The target is a bacterial small, acid-soluble spore protein of the alpha/beta type, a family that protects DNA in dormant spores.

Its sequence is: MAKKKEEKIDLNNIPEEEKVKYEIAEELGLLDKVLDSGWKSLSAKETGRIGGLMTKRKRENERKKNA

The binder is a 78-residue minibinder that starts as: SSILERQLRAPFMEWIAKDGGSLTAADGDTLLKLFVESVEHIGVTKEEILQASVDMLDEPDDIRAVRELWRLYLEAQQ

Co-folded model of the target and the binder:
Amino acid sequence: MAKKKEEKIDLNNIPEEEKVKYEIAEELGLLDKVLDSGWKSLSAKETGRIGGLMTKRKRENERKKNA
Amino acid sequence: SSILERQLRAPFMEWIAKDGGSLTAADGDTLLKLFVESVEHIGVTKEEILQASVDMLDEPDDIRAVRELWRLYLEAQQ
């Protein structure tokens, strides 16, 4: 038996903070790579881009709340 | 929280207070937690990750904070 199963990603079942990470990966064209090979399959550059854009968006949202 | 977050929190929050410019303690908490989450996936070269992360940011104080977190992280790994 292979691994029991690999659950498909269900956007309705993803914690809110993880939803942003998946949305950013899709925007950058990396979602298929993540789904196929996992987050650790990303290069340093790809990882940095996702992390940086996550930070930018989170900070923008916080500034709107605090403005 | 992670061991890495605990290692970085005190020195980073001290930097926020002394040199963080407009960044508040709440800002620092957010930046720290996002940094730690990102580091858990690091696998290649430090310079490529840092540069790519900074290239996505627009706010000078956020950029300085991310650079400081990288400096603290690398120092802790030594």

The site is helical, taking in target K21, W39 and most of the stretch from A44 to R63. Every structure and binding outcome here is computed, and nothing has been measured. Each mutant is made from, and compared with, the best design so far, called the parent. The first parent has no reliably predicted position on the target.

Is I49A bad news for binding? No, it is very good news: predicted binding rises sharply. The binder now takes up a defined position, with A49 in its third helix resting against target A44. The likely reason is that a methyl group fits where the larger, branched isoleucine keeps the helices apart. This mutant becomes the parent.

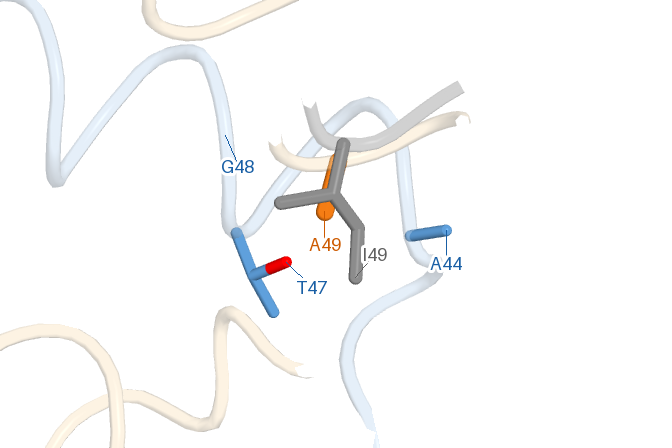
I49A beside target A44, T47 and G48, with the old side chain gray, the new one orange and target residues blue. Dashes in these pictures mark polar contacts in a single prediction; the text counts only contacts that most of the models share.

Does L34D sacrifice binding strength? Yes, predicted strength falls. In the binder's second helix, L34 lies against target T55 and K58. Aspartate still touches both, adding a hydrogen bond to T55 and a salt bridge with K58, but binder E37 loses target M54 and binder I42 loses target W39. The new polar bonds probably fail to repay the lost nonpolar contact, and the parent keeps leucine.

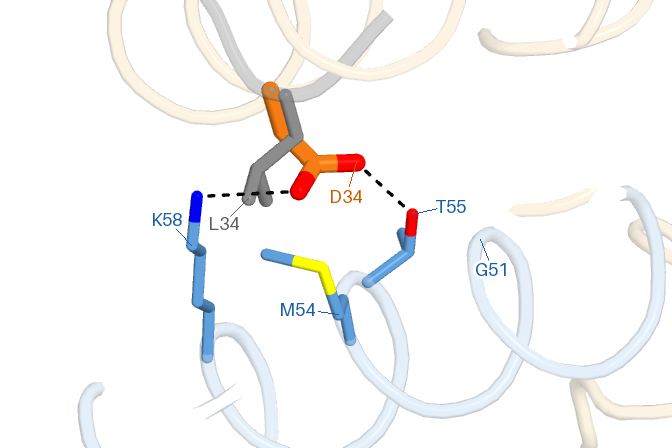
L34D with target G51, M54, T55 and K58.

Is D62K favourable or unfavourable for binding? It is predicted to be strongly unfavourable. D62, in the binder's fourth helix, forms salt bridges with target R59 and R63, whereas the lysine mutant cannot be placed with confidence. A positive charge facing these arginines presumably turns attraction into repulsion. D62 stays.

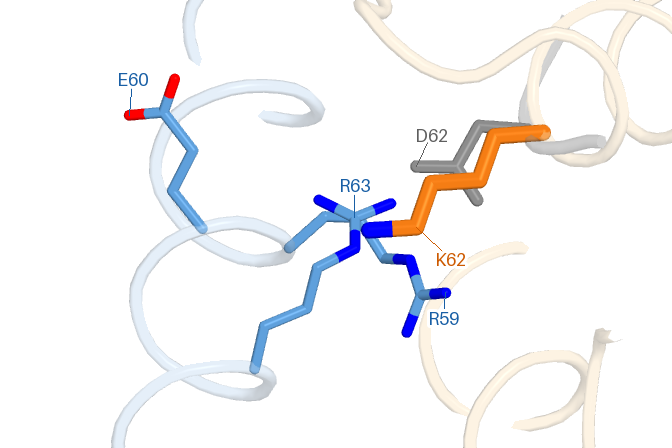
D62K laid onto the parent's pose, near target R59, E60 and R63.

Would D27K/S38G/H41E/A52G bind less well than the parent? Yes, far less well in the prediction, and no dependable pose remains. In the parent, D27 pairs with target R59, A52 rests on target K45 and G48, and S38 and H41 make only glancing contact. Charge reversal and helix-loosening glycines could both hurt, but their effects cannot be separated. None of the changes is kept.

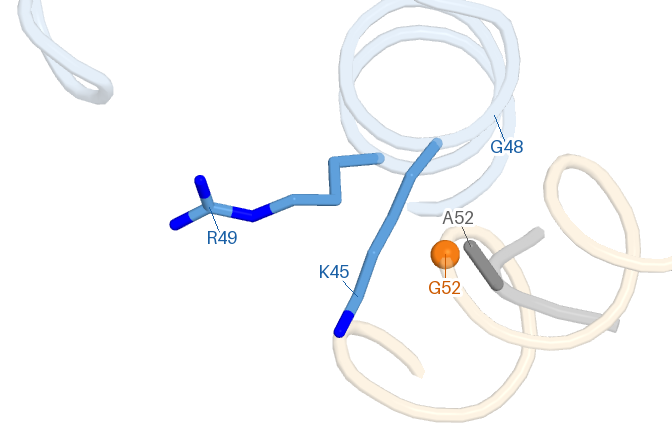
A52G with target K45, G48 and R49.

Does E48R/D58T spell trouble for binding? No, predicted binding improves. Binder position 48 eases away from target A44, while binder S53 gains a backbone-to-backbone hydrogen bond with target G48. In the binder's loop, T58 gives up aspartate's salt bridge with target K56 but also removes a negative charge near target E60. That relief may help, though neither change can be credited alone. Both pass into the new parent.

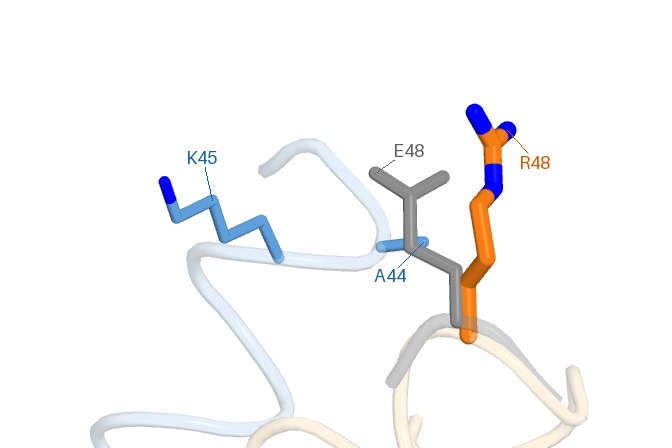
E48R beside target A44 and K45.

Does E5K/S53Y/L57Y/T58D cost binding strength? Yes, the predicted cost is large, and the mutant finds no convincing position. In the parent, S53 hydrogen-bonds to the backbone of target G48 and G52, L57 lies against target T55 and K56, T58 grazes target K56, and E5 has no steady contact. The tyrosines together might crowd the interface, but the cause is unresolved. The parent stands.

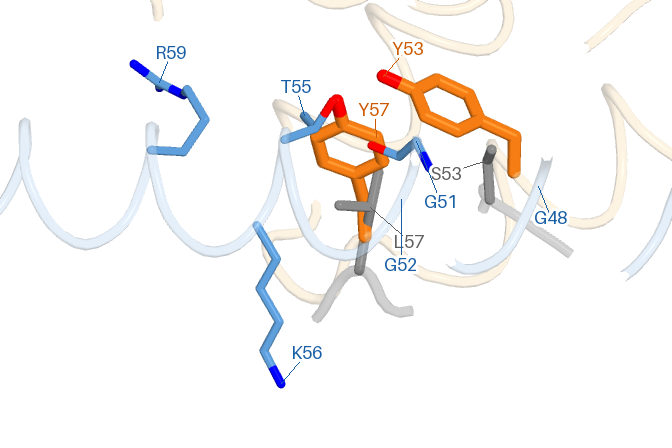
S53Y and L57Y laid onto the parent's pose, with target G48, G51, G52, T55, K56 and R59.

Does L31G/L57M work for or against binding? Heavily against it, by the prediction. Binder L31 normally leans on target R59, and binder L57 on target T55 and K56; with both replaced, no reliable complex emerges. Glycine removes a side chain and may destabilise the second helix, while methionine is more flexible than leucine. Either could contribute, and both leucines are retained.

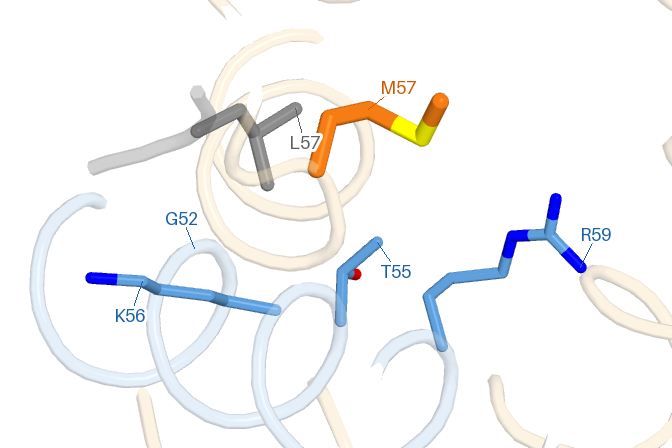
L57M laid onto the parent's pose, near target G52, T55, K56 and R59.

Would K46N/R48E/S53Y/M56E bind less well than the parent? No, it is predicted to bind better. Binder Y53 trades serine's hydrogen bonds to the target backbone for broad contact with target G48, G51, G52 and T55, and hydrogen-bonds to T55. Glycines leave a helix surface open, which plausibly suits a flat ring. Binder E56 keeps methionine's contacts with target R49, G52 and L53 and adds a salt bridge to R49. The restored E48 rests on target A44, which N46 just brushes. The gain belongs to the whole set, which is carried forward.

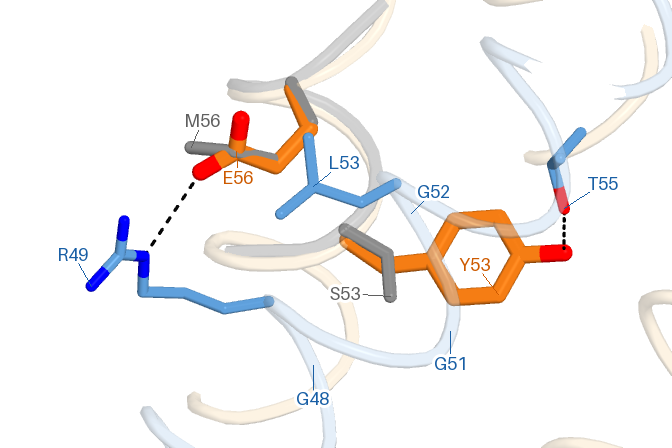
S53Y and M56E with target G48, R49, G51, G52, L53 and T55.

Is T30S/S38A/H41D/A52G bad news for binding? No, the predicted effect is about neutral. Binder S30 keeps threonine's hydrogen bond to target E62 without its packing, and A38 remains a light contact. Binder D41 pairs with target K21 but sits near the like charge of target E18, while binder G52 only skims target G48 and R49. Small gains and losses may cancel, and the parent is unchanged.

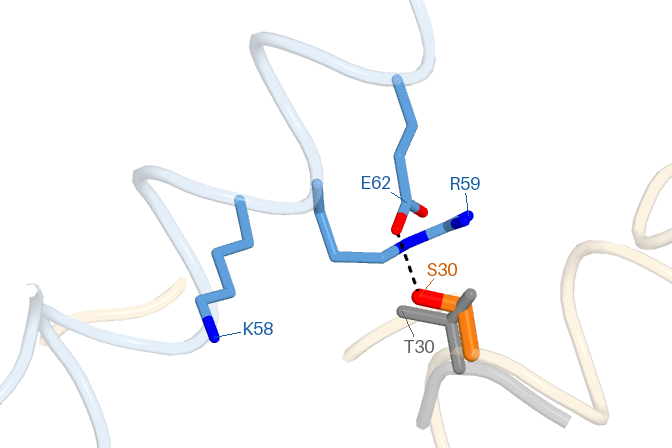
T30S near target K58, R59 and E62.

Does A49L/Y53Q sacrifice binding strength? Yes, a great deal of predicted strength is lost. Of the tyrosine's partners, binder Q53 retains only target G48. The larger L49 reaches beyond target A44 to T47 and G48, and binder I42 loses target K21, W39 and I50. Leucine may wedge the surfaces apart just as the ring's coverage disappears. Neither change is kept.

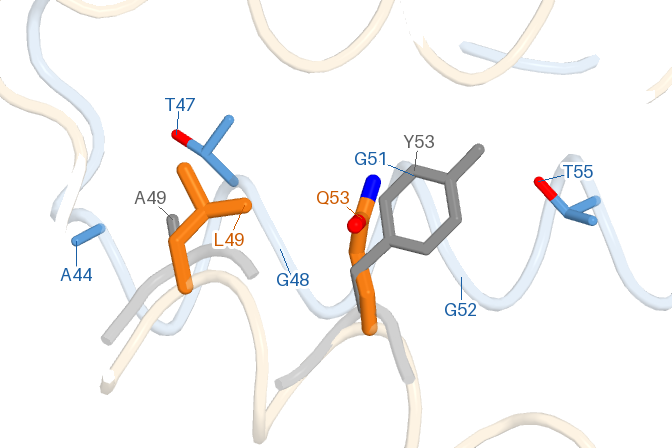
Y53Q and A49L with target A44, T47, G48, G51, G52 and T55.

Is D27Q/S38D/E48F/Y53T favourable or unfavourable? Its computed effect on binding is strongly unfavourable. Binder Q27 still touches target R59 but cannot form the salt bridge. Binder T53 hydrogen-bonds to the backbone of target G48 yet no longer reaches target G51 or T55. D38 settles against target G51, and F48 hardly meets target A44. Lost charge pairing and ring contact are plausible causes, though neither is isolated. The parent stays.

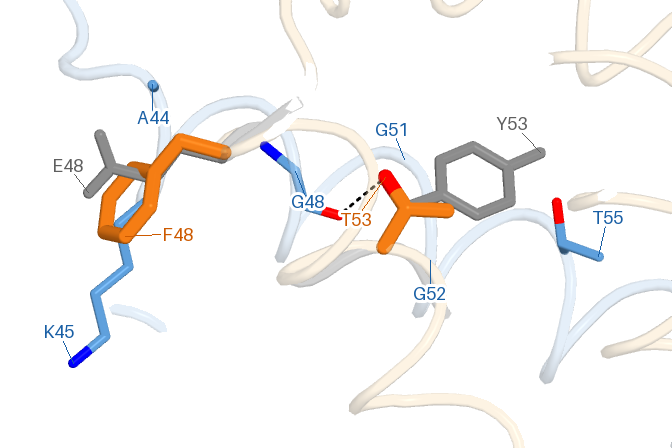
Y53T and E48F with target A44, K45, G48, G51, G52 and T55.

Would D27E bind less well than the parent? No, it is expected to bind about as well. Glutamate preserves both the salt bridge with target R59 and the nearness to negatively charged target E62, and binder E59 gains a bridge to target R63. Position 27 apparently accepts either length of acid. With no clear advantage, the change is not adopted.

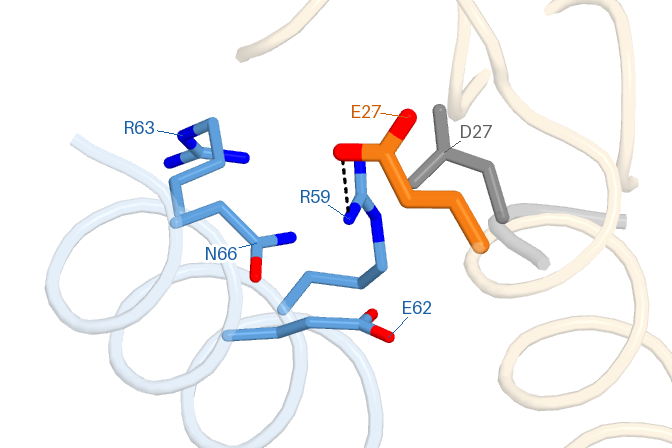
D27E beside target R59, E62, R63 and N66.

Does V44H spell trouble for binding? Yes, predicted binding suffers. V44, in a binder loop, sits against target T47. Histidine instead meets target S43 and A44 and hydrogen-bonds to the backbone of target L42, while binder I42 loses target K21 and M54. The compact valine seems better at keeping this region seated, and it stays.

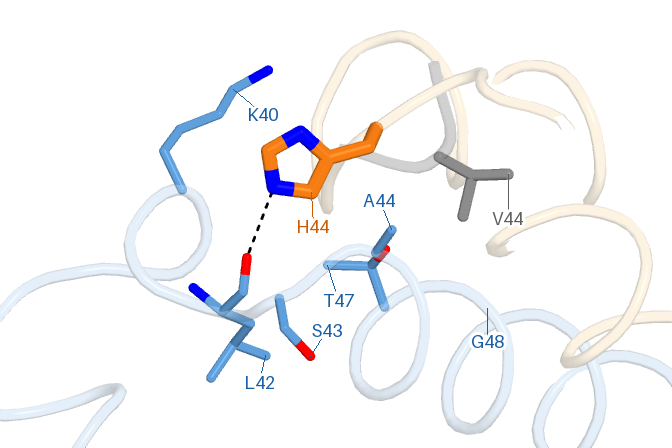
V44H among target K40, L42, S43, A44, T47 and G48.

Does A49H cost binding strength? Yes, the modelled binding is weaker. Histidine keeps the contact with target A44 and extends to target T47, which binder I42 then no longer touches. As with isoleucine at position 49, extra bulk appears to interfere with a close fit. The parent keeps alanine.

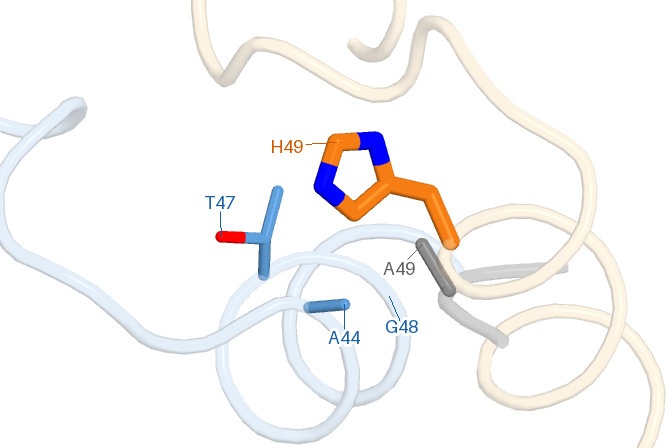
A49H with target A44, T47 and G48.

Does H41Y/A49H work for or against binding? Against it, according to the prediction. Binder Y41 only grazes target K21 and W39, as histidine does, and H49 again spreads from target A44 to T47. Since A49H alone is also worse, it is the likelier cause, and tyrosine offers no evident rescue. Both changes are dropped.

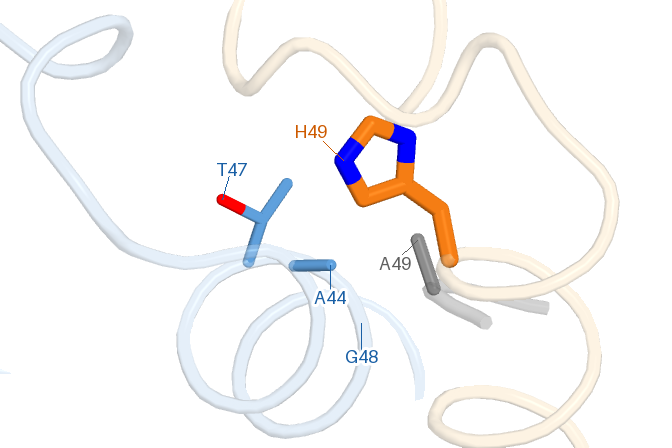
A49H in the double mutant, near target A44, T47 and G48.

Would E37H bind less well than the parent? No, predicted binding is about level. In the binder's second helix, histidine replaces the salt bridge to target K21 with a hydrogen bond and close contact. It still touches target M54, although binder I42 loses that residue. One way of engaging the lysine seems to substitute for another, and E37 remains.

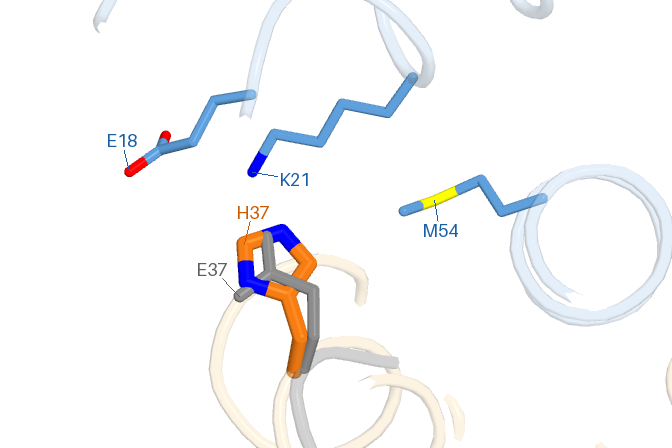
E37H beside target E18, K21 and M54.

Is H41E/A49E/E59D/D62K bad news for binding? Yes, predicted binding drops steeply, leaving no trustworthy pose. D62K removes the acid that pairs with target R59 and R63, and is already very damaging alone. A49E adds size and charge beside target A44, which may compound the harm. Any effects at the lightly engaged H41, or at E59 next to target R63, are hidden. The parent is retained.

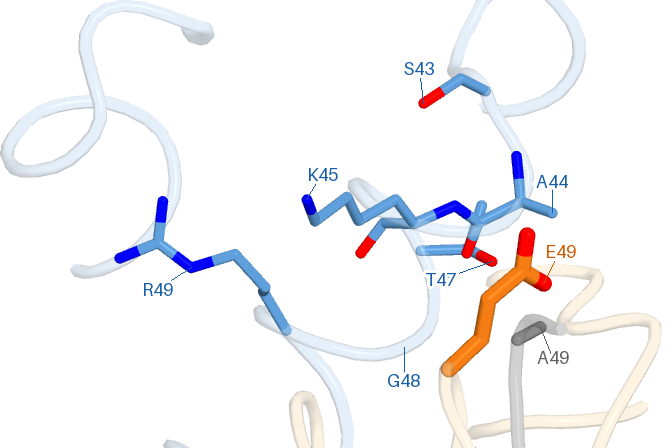
A49E laid onto the parent's pose, with target S43, A44, K45, T47, G48 and R49.

Does M13L/A17K/D27E/E56R sacrifice binding strength? No, predicted strength is roughly preserved. Positions 13 and 17 in the binder's first helix make no steady target contact, and E27 keeps the bridge to target R59. R56 replaces the salt bridge to target R49 with a like charge, yet still lies against target R49, G52 and L53. Packing may matter more than charge there, although a new bridge from binder E59 to target R63 could be compensating. The parent stands.

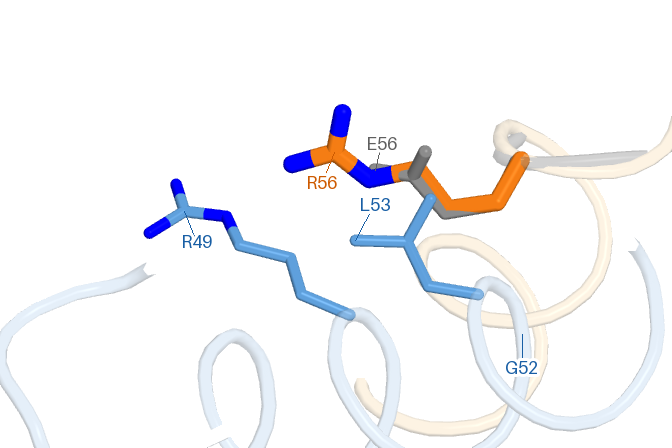
E56R with target R49, G52 and L53.

The best design overall is the K46N/R48E/S53Y/M56E mutant. It differs from the start by K46N/I49A/S53Y/M56E/D58T and is predicted to bind far better, with a confidently modelled interface.

Its sequence is: SSILERQLRAPFMEWIAKDGGSLTAADGDTLLKLFVESVEHIGVTNEEALQAYVDELTEPDDIRAVRELWRLYLEAQQ

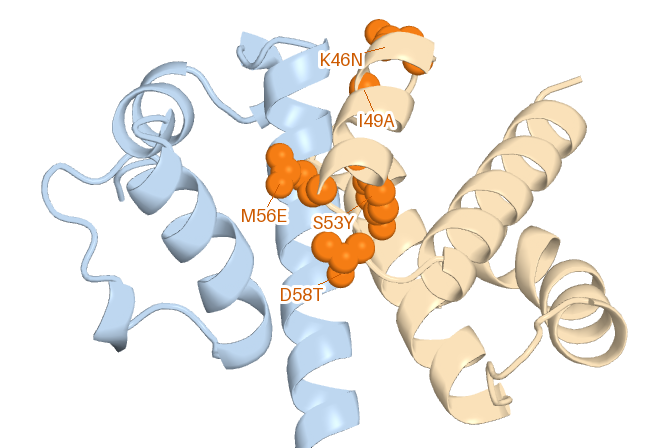
The whole final complex, with the target pale blue, the binder pale orange and side chains that differ from the start as orange spheres.

What does this target want from a binder? The predictions favour a close fit along its glycine-rich helix. The clearest preference is a small side chain, alanine, at binder position 49, opposite target A44. Tyrosine at binder position 53 covers the target's glycines, though its support comes only from combined changes. Binder L31, L34, I42, V44 and L57 supply the surrounding nonpolar contact, and position 56 appears to suit a long side chain of either charge. Facing target R59 and R63, the predictions favour acids: aspartate at binder position 62, and aspartate or glutamate at 27. Polar residues at binder positions 30 and 37 engage target E62 and K21 with some latitude.

The changes to avoid, on these predictions, are bulk at binder position 49, a positive charge at 62, aspartate at 34 and histidine at 44. An added hydrogen bond or salt bridge appears to be a poor trade when it disturbs the packing around it.